Mutations in a helical minibinder against a DUF4259 domain-containing protein

The starting design is a 69-residue minibinder that lays two helices against an acidic surface of the DUF4259 domain-containing protein from Aquabacterium sp. A7-Y.

Target: MLQPSEDLEMGCWAIDSFGNDDAADWIAELTEQDDWTPVDQALTTVVETIEYVEAPEAAEGLAAAEVVAAALGRPGPAATANPALVKWLDRTQPRPSRQQVETAAKAVARVLAEDSELRELWAETSDFDAWRTDVEGLLARLNV

Starting design: SEEAELQEQIKEKRQELIRLLRQLKDAPDSEREALRQEIFETYQELRPLYKERRAVKKANANAANSQNQ

Backbone model:
Amino acid sequence: MLQPSEDLEMGCWAIDSFGNDDAADWIAELTEQDDWTPVDQALTTVVETIEYVEAPEAAEGLAAAEVVAAALGRPGPAATANPALVKWLDRTQPRPSRQQVETAAKAVARVLAEDSELRELWAETSDFDAWRTDVEGLLARLNV
Amino acid sequence: SEEAELQEQIKEKRQELIRLLRQLKDAPDSEREALRQEIFETYQELRPLYKERRAVKKANANAANSQNQ
């Protein structure tokens, strides 16, 4: 994974959806309990935000969408490399409904759209195309 | 309100962070480390504002629930 120097200064160490402080904190809190509700809450917060999605909610939304993709058997590399998440998925055996998957895809699309702080910040870096490609890959894994 | 005041502080810090990122993109090598330090410091000020606003939002939601009972 790329390690751009400016991204480390923004609380990011990688371009993937788990390589930042907000996602790391959210994943730790998720995996300390067995309820799926934090995944649904992170996704609906993004989807229901009409005017401007702030970066922490976007980062949590992308992490939650990656959890949905992993639960469908289509994890990204960062999800397979996260031992707490792997154990959580094995323990909870989640089966996202069609509506939950659709909500995840909408959340990812919302983060990629205009009026998304996370997109605006990455757009100011040399890694914007790599970040966008990674998030588009997540969206594709949700649409299969 | 407290939530509205935090939102304005967040917007100001976000604009500062974006300005610094734009400067870094075009900066000569000799200036890049200083700009990275400024970006880090700005982010360190911004992140707790997000957390504080989230805490205020949660407290306001809980108070609204109590009033409805």
């Amino acid at each position: 994974m790329l390690q751009p120097s400016e991204d480390l200064e923004m609380g990011c160490w990688a371009i993937d959806s788990f390589g930042n402080d907000d996602a790391a904190d959210w994943i730790a809190e998720l995996t300390e309990q067995d309820d799926w509700t934090p995944v649904d809450q992170a996704l609906t917060t993004v989807v229901e935000t009409i005017e401007y999605v702030e970066a922490p909610e976007a980062a949590e939304g992308l992490a939650a969408a990656e959890v949905v993709a992993a639960a469908l058997g289509r994890p990204g590399p960062a999800a397979t490399a996260n031992p707490a998440l792997v154990k959580w998925l094995d323990r909870t055996q989640p089966r996202p409904s069609r509506q939950q998957v659709e909500t995840a895809a909408k959340a990812v699309a919302r983060v990629l759209a205009e009026d998304s702080e996370l997109r605006e910040l990455w757009a100011e870096t040399s890694d914007f195309d790599a970040w966008r490609t990674d998030v588009e890959g997540l969206l594709a894994r949700l649409n299969v | 309100s407290e939530e509205a005041e935090l939102q304005e502080q967040i917007k100001e810090k976000r604009q500062e962070l974006i300005r610094l990122l734009r400067q870094l993109k075009d900066a000569p090598d000799s200036e890049r480390e200083a700009l990275r330090q400024e970006i880090f410091e700005t982010y360190q000020e911004l992140r707790p504002l997000y957390k504080e606003r989230r805490a205020v939002k949660k407290a306001n939601a809980n108070a609204a629930n109590s009033q409805n009972q």

On binder helix 1, R14 forms salt bridges with target E54 and E117, R22 and K25 pair with target E124, and L17, I18 and L21 pack around target M10, L121 and E124. On helix 2, R47, R53 and R54 meet further target carboxylates, while F40, Y43 and Y50 rest against target loops and a helix end. All structures and binding effects here are computed, and only experiments could confirm them. Each mutant is built on and compared with the template, the best design up to that point. Mutations always refer to the binder.

Mutant 1. I10A+I18V shortens two helix 1 side chains: I10 grazes target E54, and I18 packs against target E124. The mutant is expected to be a much weaker binder, and no reliable complex emerges. Removing nonpolar bulk at two sites may loosen the helix's fit, but their separate effects are unknown.

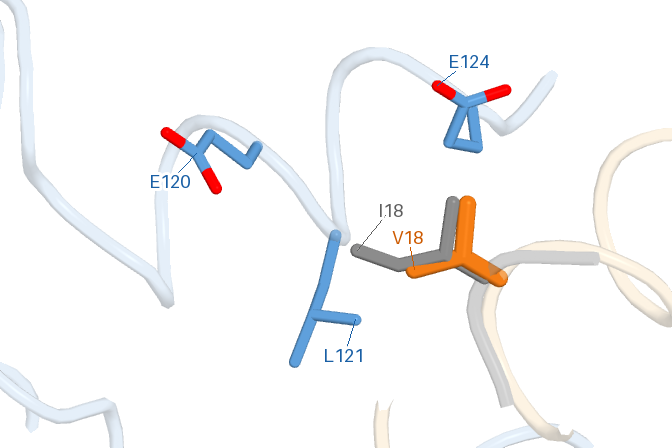
I18V near target E120, L121 and E124, with the old side chain gray, the new one orange and target residues blue. Here and below, any dashes link polar atoms that lie close in one sampled model; the discussion ignores those that don't recur across predictions.

Mutant 2. I18K+I39V+Y50Q alters I18, which lies on target E124, I39, which lies on target E9, and Y50, which covers target E54 and P56 and hydrogen-bonds to target E117. The calculation strongly disfavors it. Q50 keeps the tyrosine's partners and K18 pairs with target E120, but the binder shifts and R22 loses target E124. The new salt bridge apparently cannot compensate for the disturbed fit.

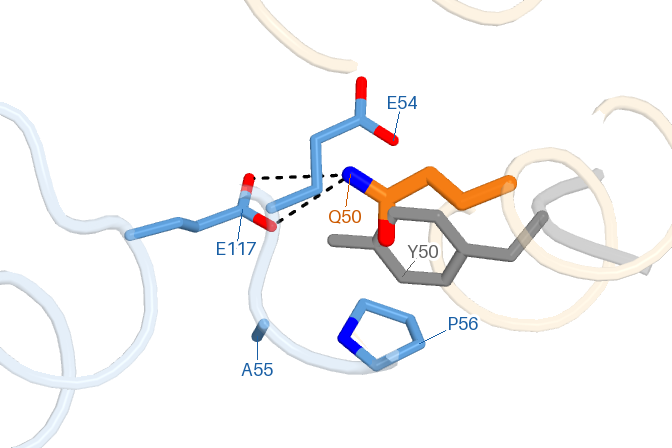
Y50Q beside target E54, A55, P56 and E117.

Mutant 3. In L21Y+K25T, the original leucine packs against target M10 and E124, and the lysine pairs with target E124 and hydrogen-bonds to the backbone of target A123. The mutant comes out far behind in the prediction, without a dependable pose. Tyrosine may be too bulky here, and threonine has neither the charge nor the reach of lysine.

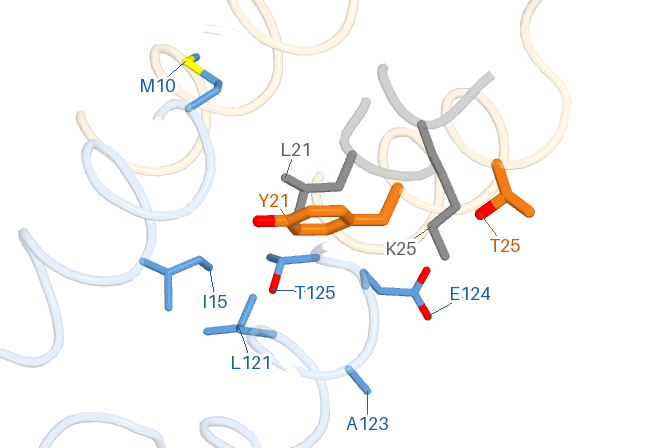
L21Y+K25T among target M10, L121, A123 and E124.

Mutant 4. I18V+K51R trims the isoleucine on target E124 and replaces a lysine that only brushes target D25. It is expected to be a weaker binder. V18 still meets target E124 and R51 gains a salt bridge with target D25, but R14, I39 and Y43 lose packing against target Y52, E9 and M10, respectively. These losses may outweigh the gains, which include a hydrogen bond from Y43 to target D22.

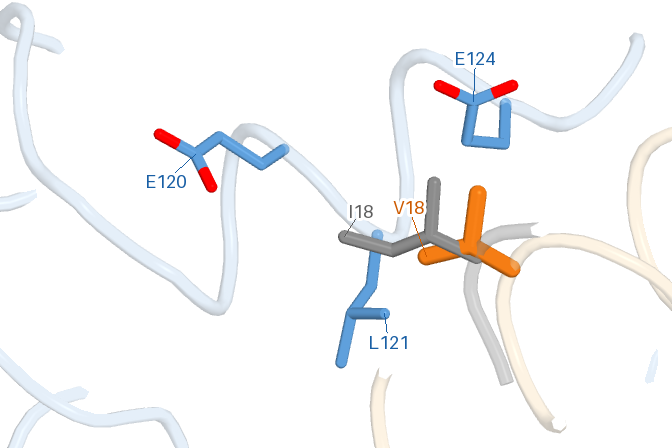
I18V with target E120, L121 and E124.

Mutant 5. F40Y+L46Q adds polar groups to helix 2, where F40 rests on target E9 and L46 has no lasting target contact. The calculation favors the pair, and it becomes the template. Y40 now packs against target G11, Q46 lightly touches target E117, and binder Q44 gains a hydrogen bond to target D21, although a few other contacts lapse. Polar side chains plausibly suit this charged surface, but neither mutation can be credited alone.

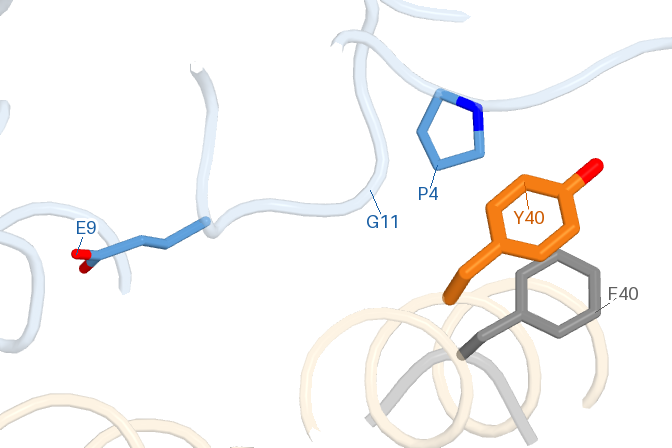
F40Y near target P4, E9 and G11.

Mutant 6. I18L+R53K makes two conservative exchanges, at the isoleucine against target E124 and the arginine paired with target E54. This mutant comes out ahead in the prediction, and both mutations carry forward. K53 keeps the salt bridge, L18 packs against target L121, and Y43 picks up target C12. Leucine favors helices and here finds a nonpolar partner, a likely but unproven source of the gain.

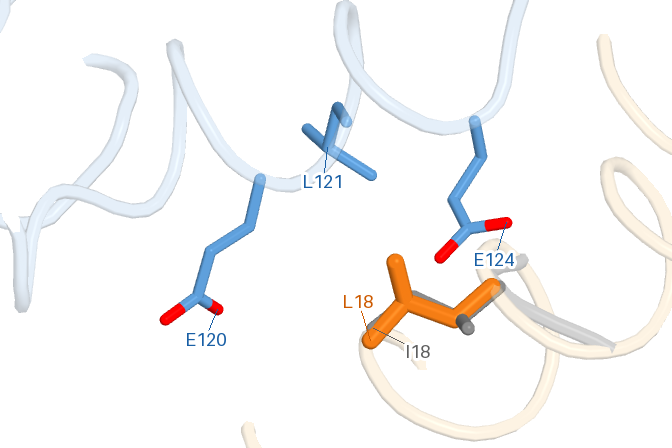
I18L alongside target E120, L121 and E124.

Mutant 7. L18V+L21R replaces two leucines that touch target L121, with L21 also reaching target E9, M10 and E124. A much weaker binder is expected. The pose moves, V18 has no steady partner, R21 retains only target L121, and R22 loses target E124. Shrinking one leucine and charging the other probably disrupts a small hydrophobic cluster.

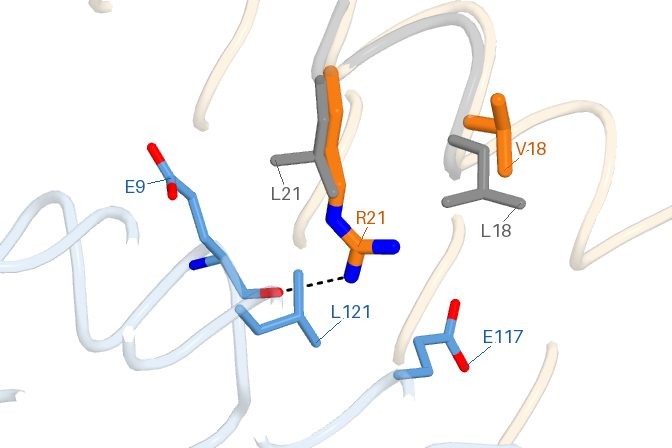
L18V+L21R with target E9, E117 and L121, the old binder overlaid on the new pose.

Mutant 8. L21H+Q44K+R54Y changes the leucine between target M10 and L121, the glutamine hydrogen-bonded to target D21, and the arginine paired with target E57 and E60. It is heavily disfavored by the calculation, which finds no convincing placement. Tyrosine cannot replace the arginine's salt bridges and histidine is more polar than leucine, so either change could be costly.

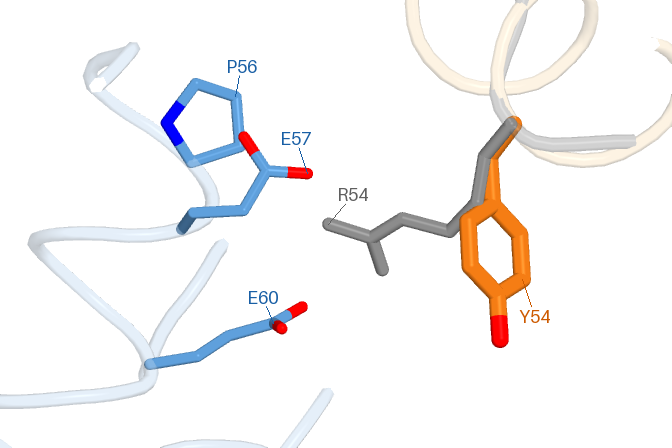
R54Y modelled on the template's pose, near target P56, E57 and E60.

Mutant 9. L18I+R22N restores isoleucine where leucine meets target L121, and replaces an arginine that packs and pairs with target E124. The prediction puts it far behind. I18 lies against target E124 again, and N22 offers that glutamate only a hydrogen bond. Giving up both the nonpolar contact and the salt bridge probably accounts for the drop.

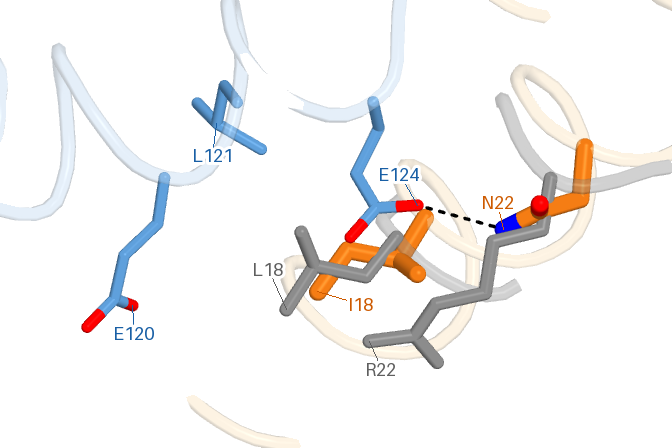
L18I+R22N facing target E120, L121 and E124.

Mutant 10. Q7V+L21F+I39L affects Q7, hydrogen-bonded to target E54, L21, set among target E9, M10, L121 and E124, and I39, in slight contact with target E9. The result is expected to bind much more weakly, and its pose is unresolved. Phenylalanine preserves hydrophobicity, so its shape may be the difficulty, though the other mutations could contribute.

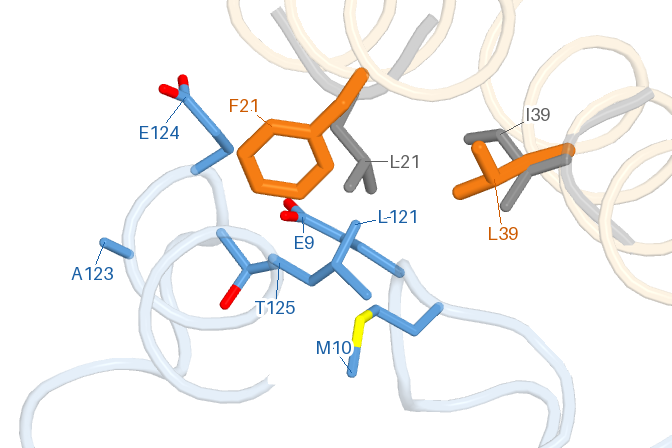
L21F+I39L placed on the template's pose, with target E9, M10, L121 and E124.

Mutant 11. Q7T+K53R+K57R changes two partners of target E54, the hydrogen-bonding Q7 and the salt-bridging K53, along with K57, which has no regular target contact. The mutant is expected to be a stronger binder and becomes the template. R53 keeps the salt bridge, while neither T7 nor R57 engages the target steadily. The contacts do not explain the gain, but the Q7 hydrogen bond appears dispensable.

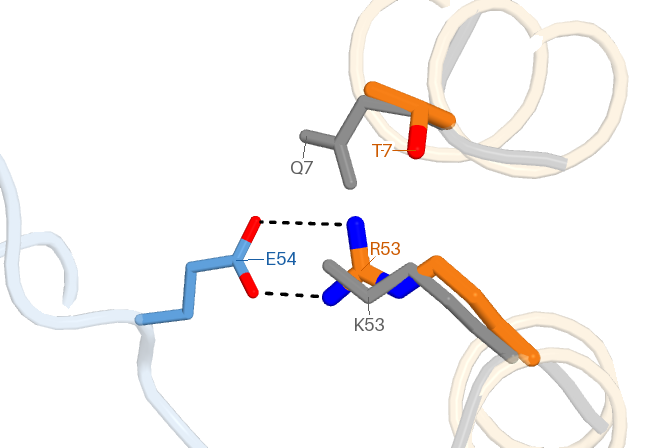
Q7T+K53R around target E54.

Mutant 12. R14Q+L21F+R54A replaces R14, paired with target E54 and E117, L21, now against target M10, L121, E124 and T125, and R54, paired with target E57 and E60. It falls far behind in the prediction, with no trustworthy complex. Losing two arginines that each bridge two carboxylates is a plausible cause, and phenylalanine may again fit poorly.

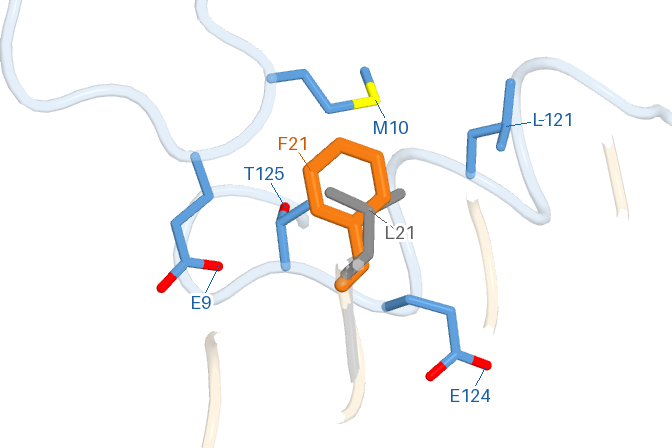
L21F superimposed on the template's pose, among target M10, L121, E124 and T125.

Mutant 13. L18P+L21Q+R36N substitutes both leucines on target L121 and an arginine that skims the target loop from E6 to E9. The calculation disfavors it by a wide margin and settles on no pose. Proline probably distorts helix 1, while glutamine puts a polar group into the hydrophobic cluster.

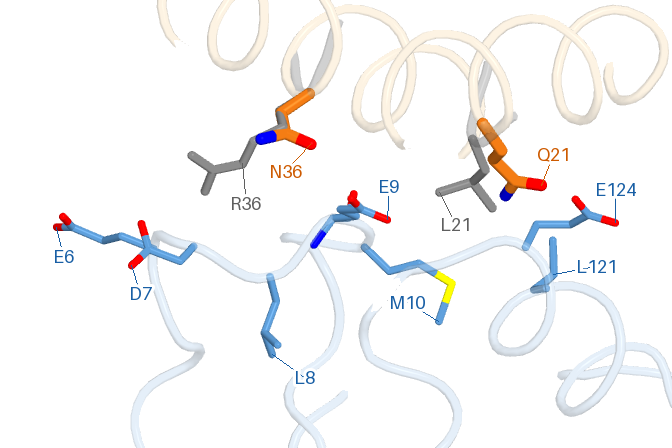
L21Q+R36N laid onto the template's pose, near target E6 to M10, L121 and E124.

Mutant 14. K25A+R36T removes two positive charges, one paired with target E124 and one loosely touching target E6 to E9. The prediction is about level with the template, which is retained. A25 hardly reaches target E124, but T36 hydrogen-bonds to target D7, and L17 and L21 gain target W13 as L21 leaves target M10. Either the K25 salt bridge matters little or the new contacts offset its loss.

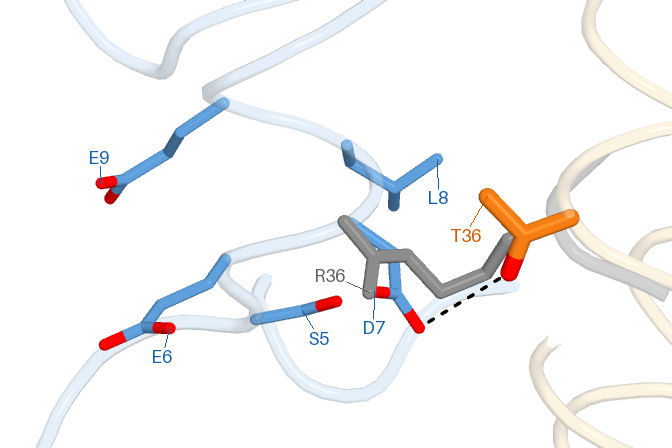
R36T beside the target loop from S5 to E9.

Mutant 15. L24E+R36K+Y43Q alters L24, on target E9, R36, at the fringe of the same loop, and Y43, on target C12 and W13. Expected binding is essentially unchanged, and the template stays. E24 and K36 have no stable partners, Q43 barely reaches the tyrosine's, and salt bridges from K25 to target E124 and R32 to target E9 disappear. This edge of the interface seems tolerant.

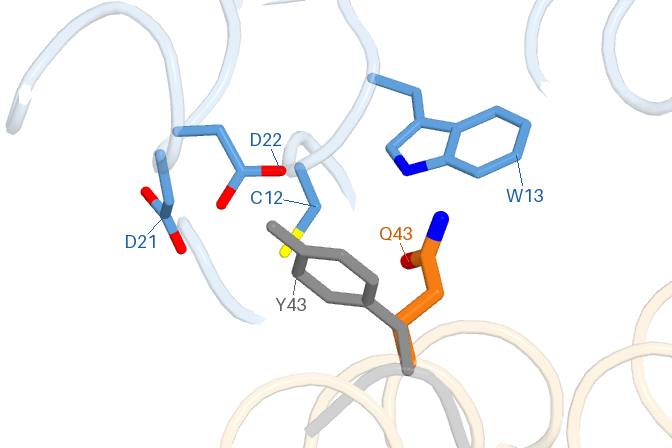
Y43Q near target C12, W13, D21 and D22.

Mutant 16. Y50Q+E52Q replaces the tyrosine touching target E54, P56 and E117, and a glutamate with no steady target contact. The mutant is strongly disfavored by the calculation. Q50 holds only target P56, Q52 remains unengaged, and the binder shifts, taking L21 off target L121. Mutant 2 also shifts with Y50Q, which suggests that the ring helps fix the binder's position.

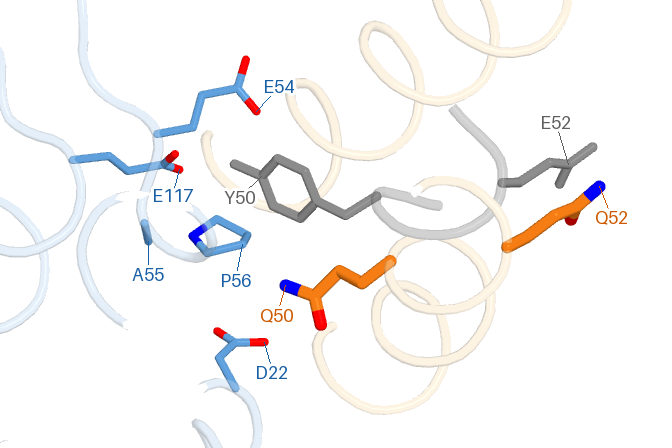
Y50Q+E52Q with target D22, E54, P56 and E117.

Mutant 17. R47Y+R53H exchanges two arginines: R47 pairs with target D22 and D25 and hydrogen-bonds to the backbone of target D21, and R53 pairs with target E54. It comes out well behind in the prediction, lacking a credible pose. Tyrosine is neutral and histidine mostly so, which probably leaves these carboxylates poorly compensated.

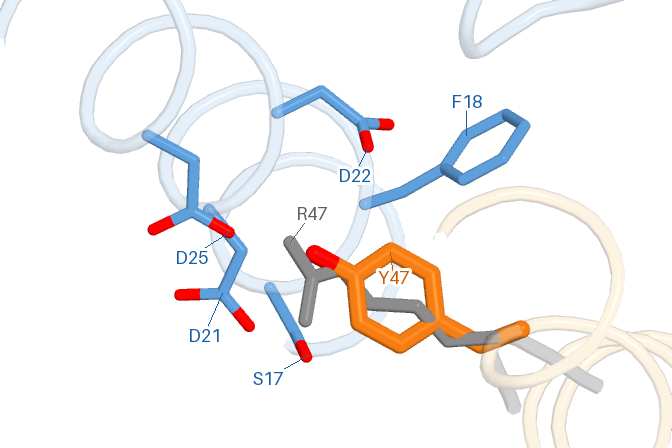
R47Y near target D21, D22 and D25.

Mutant 18. L18Q+K25S puts neutral polar residues in place of the leucine on target E120 and L121 and the lysine paired with target E124. A weaker binder is expected, so the template stands. Q18 and S25 make only glancing contacts, although Q44 regains its hydrogen bond to target D21. Since mutant 14 tolerates the loss of K25, the missing leucine is the likelier cause.

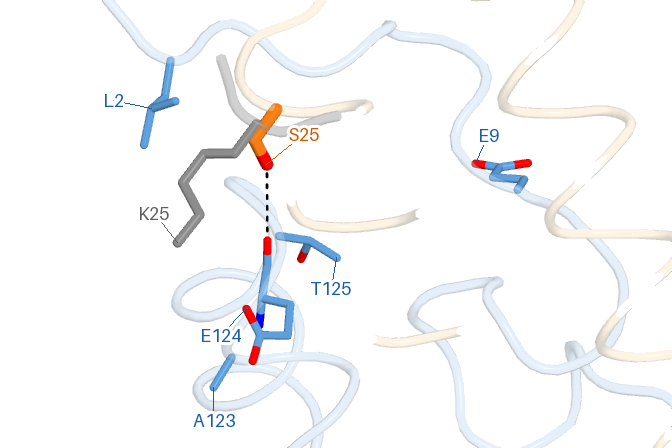
L18Q+K25S seen at position 25, near target A123, E124 and T125.

The best design is mutant 11, which differs from the start by Q7T+I18L+F40Y+L46Q+K57R. It is expected to be a much stronger binder than the starting design, and its interface is predicted with confidence.

Final design: SEEAELTEQIKEKRQELLRLLRQLKDAPDSEREALRQEIYETYQEQRPLYKERRAVRKANANAANSQNQ

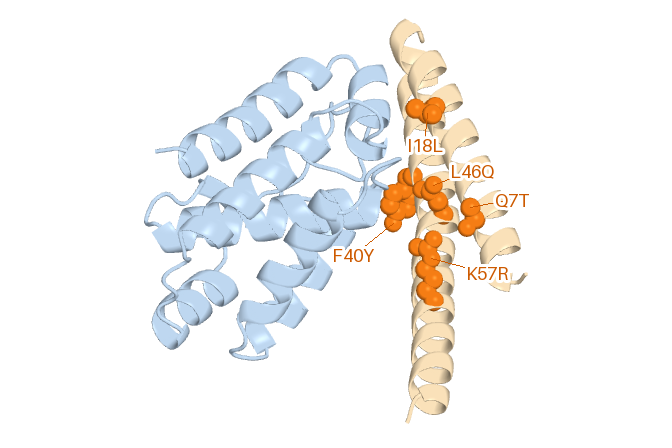
The final complex, with the target pale blue, the binder pale orange and the side chains that differ from the start as orange spheres.

The predictions favor a binder that surrounds a small hydrophobic contact with long, positively charged side chains. Leucines at binder positions 18 and 21 cover target L121, with L21 also reaching target M10. Tyrosine at position 50 rests on target E54 and P56 and hydrogen-bonds to target E117. Around these, R14 pairs with target E54 and E117, R22 with target E124, R47 with target D22 and D25, and R54 with target E57 and E60. Arginine or lysine at position 53 serves target E54. Polar Y40 and Q46 are favored together, and positions 7, 24, 25, 36 and 43 appear more forgiving.

The calculations argue against smaller, β-branched, polar or helix-breaking residues at position 18, aromatic or polar residues at 21, glutamine at 50, and neutral replacements for the arginines at 14, 22, 47, 53 and 54. An added salt bridge does not appear to make up for disturbed packing. Every mutant combines several mutations, so these preferences are inferences, best supported where a pattern recurs, as at positions 18 and 21.